A minibinder for an HK97 gp10 family phage protein from Veillonella

A phenylalanine near the amino terminus of the target, an HK97 gp10 family phage protein from Veillonella, marked one end of the binding site, where the helices of a 77-residue minibinder closed around it. All structures and binding effects described here were computed, and none was measured.

Target sequence: MPFHFEGDEAFLDKLDRIRKAGPEKIDTCVKQMAEDVKSDTMELTPVDTGQLREDWKQSDVIHGRCEVYNETHYVRHVEYGHRKRGGKGVVKGRKMLHTAMDNFKDEYPERIAKVIGDILNA

Starting binder: KKKKEEEAMEEAARMFEEMLEEEEEEEDEEGGLKVVLGKNFFRIVASAMKLMLEEEAEELGYEEEVDEALEAFKNAQ

Structure prediction before any mutation:
């Protein structure tokens, strides 16, 4: 075994944890964030829009990325609003996904700090 | 020293909040609505960890090893 100082070893172990455990910790963090955003988006989605509220979905986490999505063909009309038939006014957008994302952005500093702790102290 | 690390992490988190806003895009012209979370999260976390590690890395002489570990981490995407 080559000679080295004890302080060096602890620091190099930390770098090893970044390489080996870091990506998994990121995936876990992003998965939880997506679950929270999906839940909040569903709560903001009007219940009288048929199946729209139940059609919010979450993808698998792949390399630190996760989608929250809805494939219902009228989702954008509900989210953004639309003109009424015959030009008689505008239906106001409900901004379910946008609002959930805006509210969630306040959470990022805490989630970043937590995942860093999980990686460096694993 | 521990207080200095907390200040650096708070500054990095503030910077990252700005970066996340610029890089989170809401778009789906093809049939629905979606958001992608985490697009830049590896980069953001790596930058914060670098700030937290760089003083000790310099003292011990492992600046290059830190950069290599963080690049490998970011490339895991």

Beyond that residue, Phe11, the target offered a broad, largely nonpolar helical surface and an exposed strand edge, which paired with binder residues Leu33 to Leu37. The binder loop preceding this strand passed the target's Arg76. Each candidate was made from the current lead, the best design up to that point, and compared with it.

1. Variant E23L behaved as an improved binder in the prediction. Glu23, in the binder's first helix, had made no lasting contact, whereas leucine lay against the target's Leu97 and His98 and formed a backbone hydrogen bond to its Tyr80. Binder Phe16 also gained contact with target Met101 and Phe104, suggesting that a nonpolar side chain helped seat the helix. This candidate became the current lead.

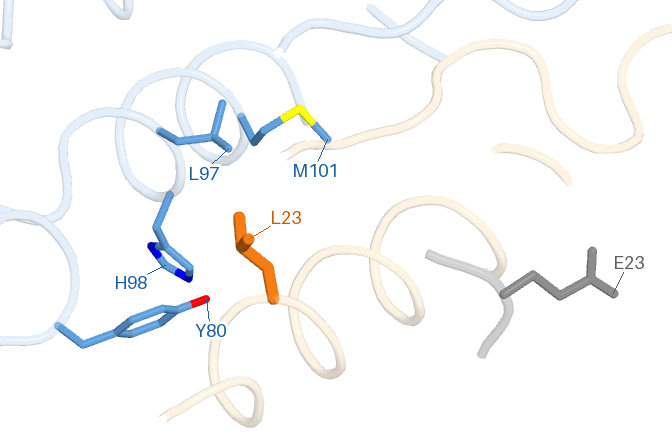
E23L is shown with the old binder laid onto the new pose, the old side chain in gray, the new in orange, and target Tyr80, Leu97, His98 and Met101 in blue. In every panel, a dashed line is a polar contact in that particular model; the text counts only contacts that most of the models share.

2. For the A12V variant, predicted binding deteriorated. Valine kept the alanine's contacts with target Pro109 and Ile112 and added Tyr108, but binder Met49 parted from target Ile119. A branched side chain may have been awkward where the first helix lay so close to the target. Ala12 was retained.

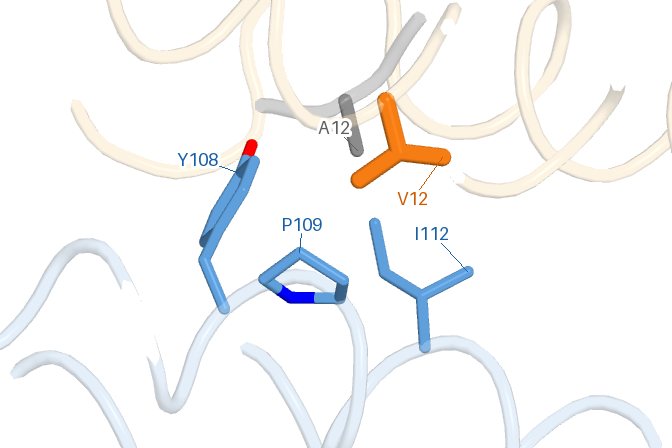
A12V is shown beside target Tyr108, Pro109 and Ile112.

3. Following A12H and E56I, the modelled complex showed severely impaired binding. His12 touched target Ile112 but no longer Pro109. In the second helix, Ile56 stayed against target Phe11 but could not form the glutamate's salt bridge to target Lys14. Crowding and the lost charge pair could both have contributed, and neither mutation was kept.

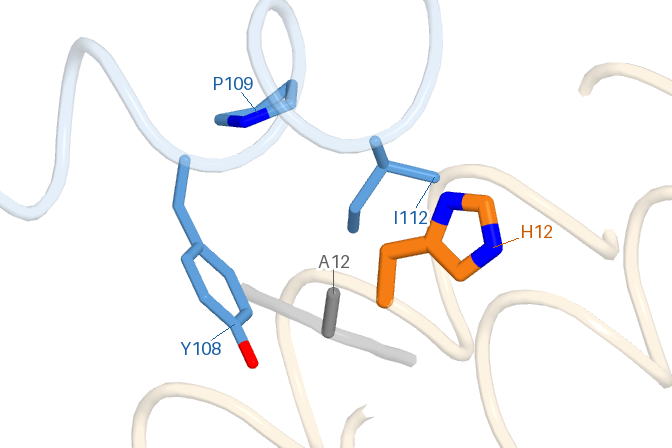
A12H is shown with target Tyr108, Pro109 and Ile112.

4. In the A69Y variant, the computed interaction was preserved. Tyrosine in the third helix met the same target residues as alanine, Leu15 and Arg19, while contacts shifted around the binder's tail. The ring apparently found room without adding an advantage, and the current lead stood.

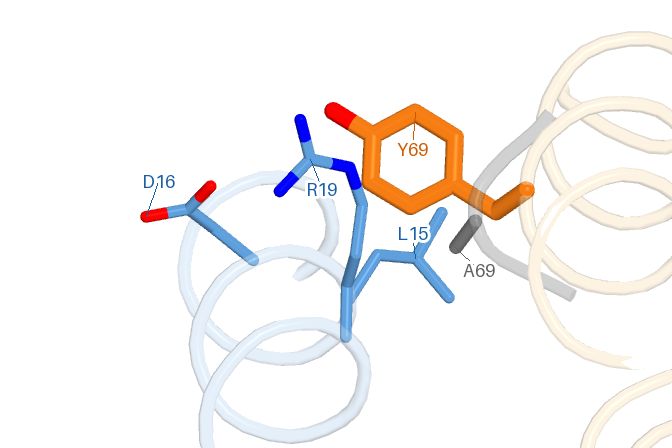
A69Y is shown near target Leu15, Asp16 and Arg19.

5. The binder was modified through F42Y, and its predicted affinity fell. Phe42, in the second helix, had rested against target Pro23, Ile26, His63 and Gly64; tyrosine lost His63 and Gly64. Its hydroxyl may have been hard to accommodate without displacing the ring. Phenylalanine stayed.

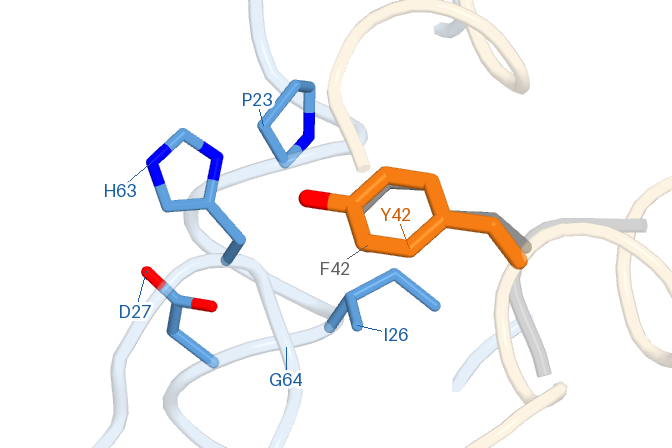
F42Y is shown among target Pro23, Ile26, Asp27, His63 and Gly64.

6. Carrying G38L, the binder was expected to bind less readily. Gly38, just beyond the strand, had made a backbone hydrogen bond to target Tyr108. Leucine exchanged it for packing against target Val30, Met33 and Tyr108, and the first helix lost contacts. The turn probably depended on glycine's small size or backbone freedom, and the mutation was dropped.

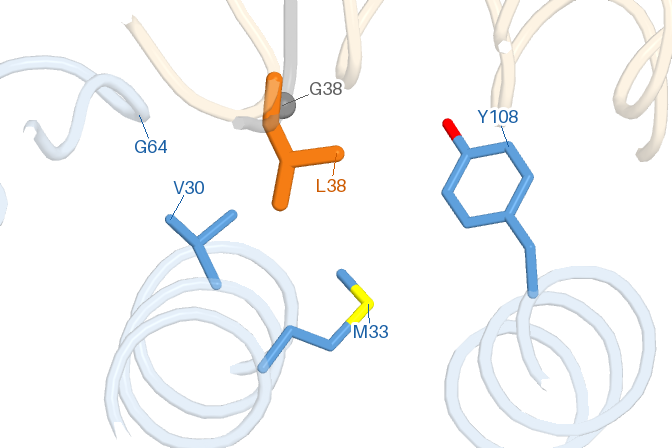
G38L is shown with target Val30, Met33, Gly64 and Tyr108.

7. The variant combining L23R and G38N behaved as a compromised binder in the model. Arg23 found no stable partner, giving up the leucine's hold on target Tyr80, Leu97 and His98, and binder Phe16 lost its earlier gains. Asn38 touched target Val30 and hydrogen-bonded to Tyr108. Loss of the leucine was a plausible cause, though replacing glycine may also have mattered. Both were discarded.

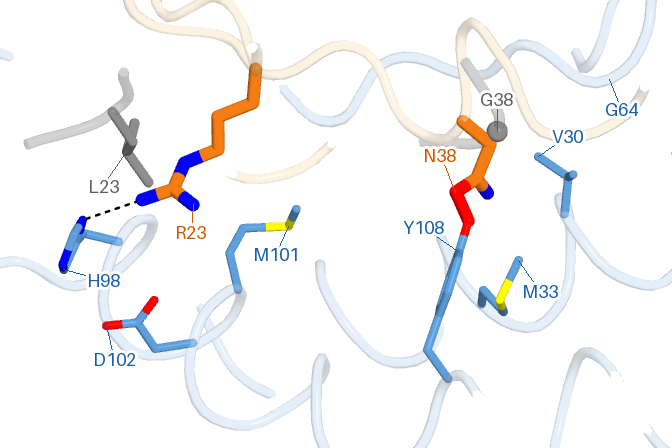
G38N and L23R are shown with target Val30, Met33, His98, Met101 and Tyr108.

8. For the A76I variant, binding was predicted to persist unchanged. Near the binder's carboxyl terminus, contact with target Pro23 gave way to contact with target His63, apparently an even exchange. The current lead kept alanine.

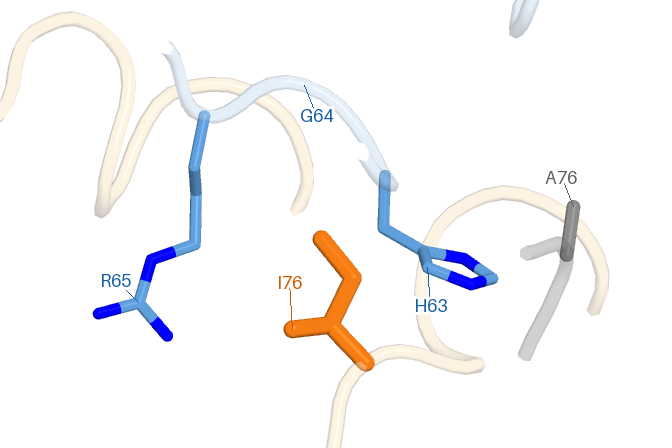
A76I is shown near target His63, Gly64 and Arg65, with the old binder overlaid on the new pose.

9. Following A12L and A13V, the complex showed impaired binding in the calculation. Leu12 retained target Ile112 but lost Pro109, which position 13 only grazed before and after. Binder Leu23 also slipped from target His98. The result was consistent with limited room at position 12, although Val13 could have contributed. Neither was adopted.

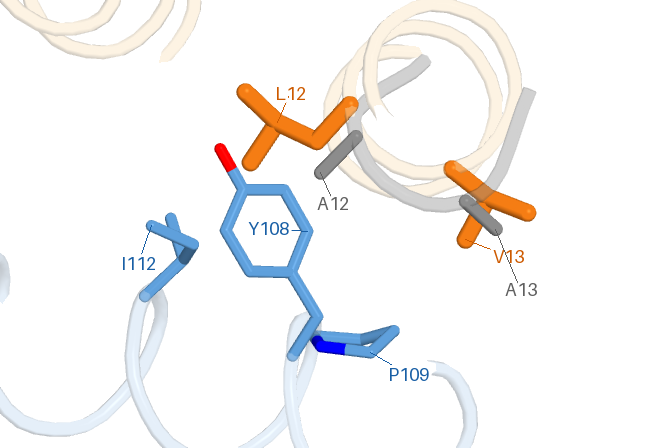
A12L and A13V are shown beside target Tyr108, Pro109 and Ile112.

10. In the variant with E17K and Y62M, the predicted interaction was strengthened. Met62, in the third helix, kept the tyrosine's packing against target Asp8, Phe11 and Leu12 without its hydrogen bond to Asp8. Glu17 had only brushed target Lys105, and Lys17 had no regular partner. The contacts did not explain the gain, and both mutations entered the current lead.

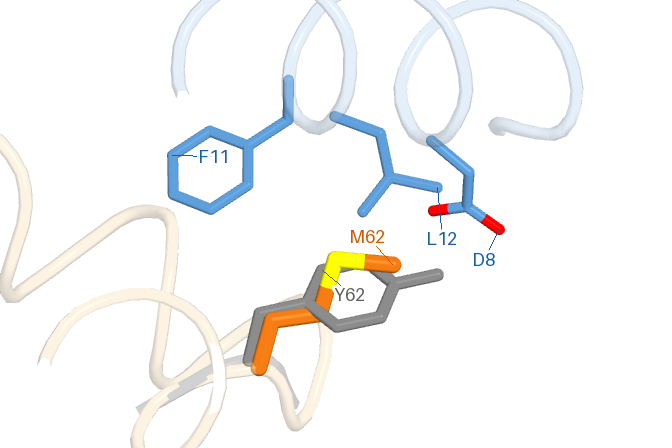
Y62M is shown with target Asp8, Phe11 and Leu12.

11. The binder was altered through E27P and M52F, and its computed affinity rose. Pro27 preserved a backbone hydrogen bond to target Arg76 and added packing against Arg76 and Tyr80, while the backbones of binder Gly31 and Gly32 also engaged that arginine. Phe52, in the second helix, covered target Ile116 and Leu120 as methionine had. Proline may have organized the loop, or the aromatic ring may have fitted better; their effects were not separated. Both were carried forward.

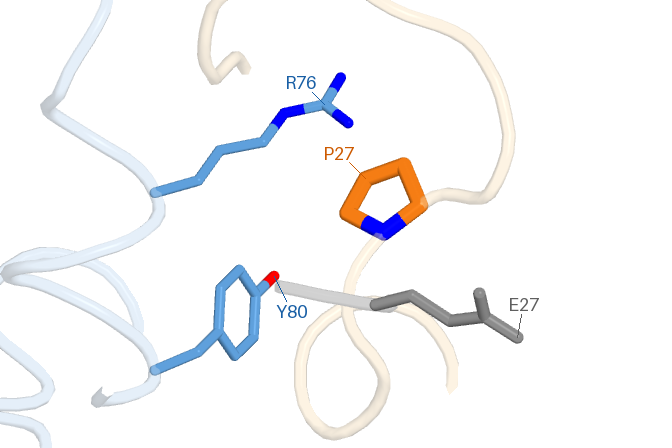
E27P is shown beside target Arg76 and Tyr80, with the old binder overlaid on the new pose.

12. Bearing E25P and E29L, the binder was expected to bind far less readily. Position 25, formerly in glancing contact with target Tyr80, now lay against target Leu97 and His98. Leu29 lost the backbone hydrogen bond to target Arg76, and binder Glu5 and Met9 lost contacts further away. A reshaped loop may have disturbed the first helix. The pair was rejected.

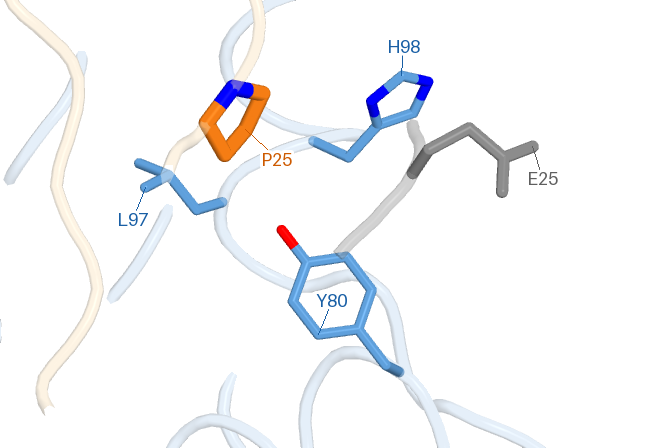
E25P is shown with target Tyr80, Leu97 and His98, with the old binder superimposed on the new pose.

13. The variant with E30D and V35I behaved, in the prediction, as a binder equivalent to the current lead. Either acid at position 30 merely skimmed target Arg76. Ile35 maintained the strand pairing with target Val68 and the packing against Leu97 and Met101, and its side chain also reached Val68. These conservative changes were not retained.

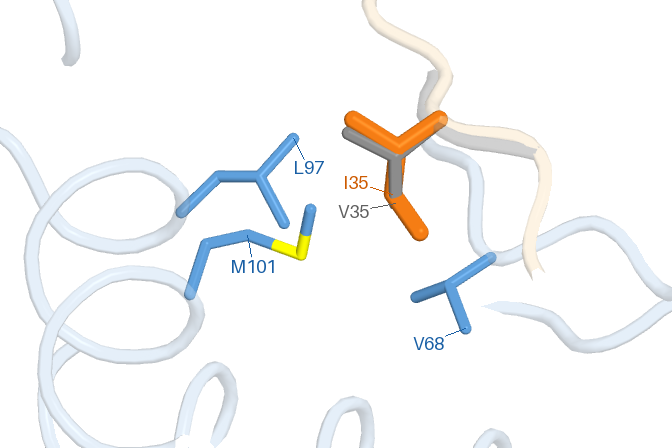
V35I is shown among target Val68, Leu97 and Met101.

14. For the variant with A8I and E26A, modelled binding deteriorated sharply. Ala8 had lightly touched target Ile112 and Ile116; isoleucine settled on Ile116, while binder Glu5 and Met9 lost target Ala113. Ala26 gave up the glutamate's packing against target Arg76 and Tyr80. Added bulk under the helix, a less supported loop or both may have been responsible. The current lead stood.

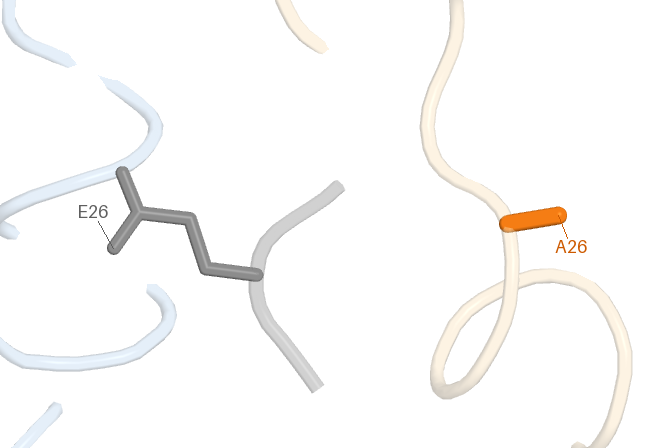
E26A is shown with the old binder overlaid on the new pose and no target residue near enough to draw.

15. Following E29Q, the complex showed unchanged binding in the model. Gln29 lay against target Arg76, and its backbone hydrogen bond moved from that residue to target His77. Binder Glu25 engaged target Arg76 and Tyr80 as binder Glu26 released them, suggesting compensation within the loop. Glu29 was kept.

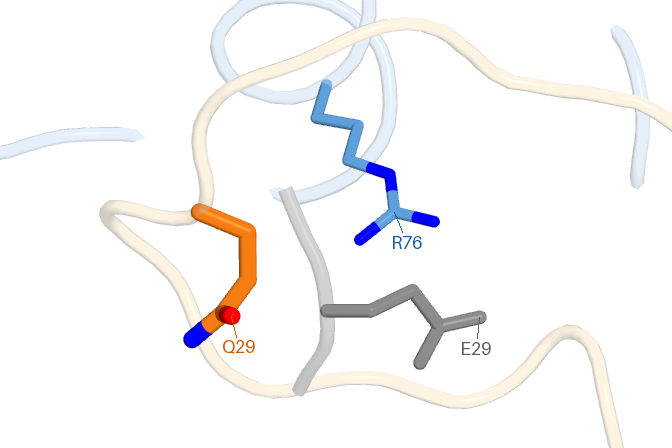
E29Q is shown beside target Arg76, with the old binder superimposed on the new pose.

16. In the variant with G31Y and K34V, the predicted interaction was preserved. Tyr31 touched target Glu71 and lost the backbone hydrogen bond to target Arg76, while binder Glu30 gained one. On the strand, Val34 still lay across target Glu67 and Tyr69 but lacked the lysine's salt bridge to Glu67, which seemed dispensable in this combination. Neither mutation was taken up.

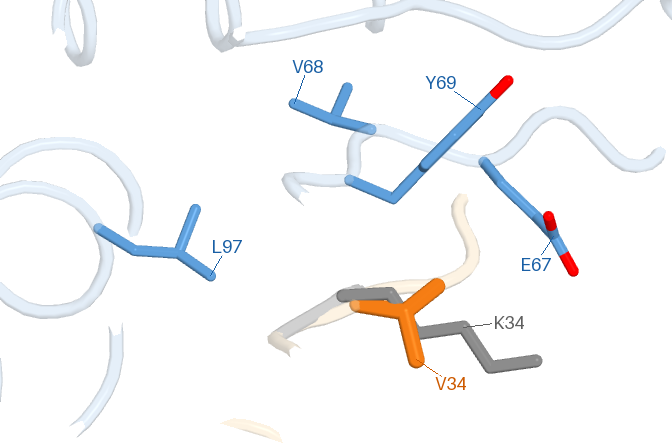
K34V is shown with target Glu67, Val68, Tyr69 and Leu97.

The best design overall was candidate 11, which carried E17K, E23L, E27P, M52F and Y62M. It was predicted to bind far better than the starting binder, and its interface was modelled with confidence.

Final binder: KKKKEEEAMEEAARMFKEMLEELEEEPDEEGGLKVVLGKNFFRIVASAMKLFLEEEAEELGMEEEVDEALEAFKNAQ

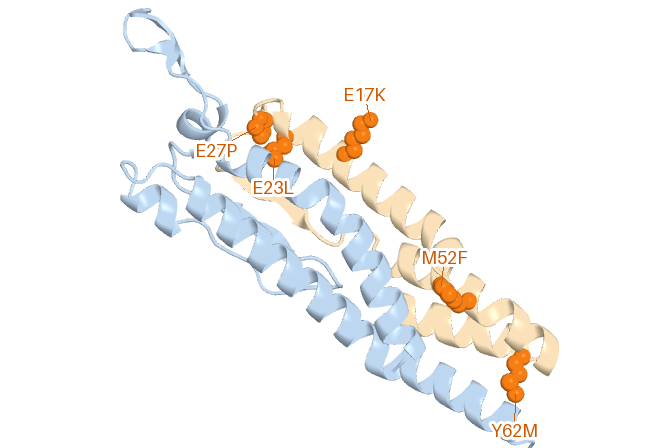
The final complex is shown with the target in pale blue, the binder in pale orange and the side chains that differ from the start as orange spheres.

The predictions favored a binder that paired its strand with the target's Cys66 to Asn70 and covered the neighboring helices with nonpolar side chains. Binder Leu33, Val35 and Leu37 anchored the strand, Phe41, Phe42, Met49 and Phe73 lay on the helical surface, and Leu53, Leu60 and Met62 surrounded target Phe11. The clearest single preference was for leucine at binder position 23, against target Leu97 and His98. Binder Pro27 with Phe52, and Lys17 with Met62, were favored as pairs, with the loop offering backbone hydrogen bonds to target Arg76.

The predictions disfavored enlarging binder Ala12 or Gly38 and adding a hydroxyl to Phe42. The largest predicted losses came from A12H with E56I, E25P with E29L, and A8I with E26A, which argued for keeping both alanines small and for caution in replacing those glutamates with nonpolar residues. Extra bulk at binder positions 69 and 76 was tolerated but brought no predicted benefit.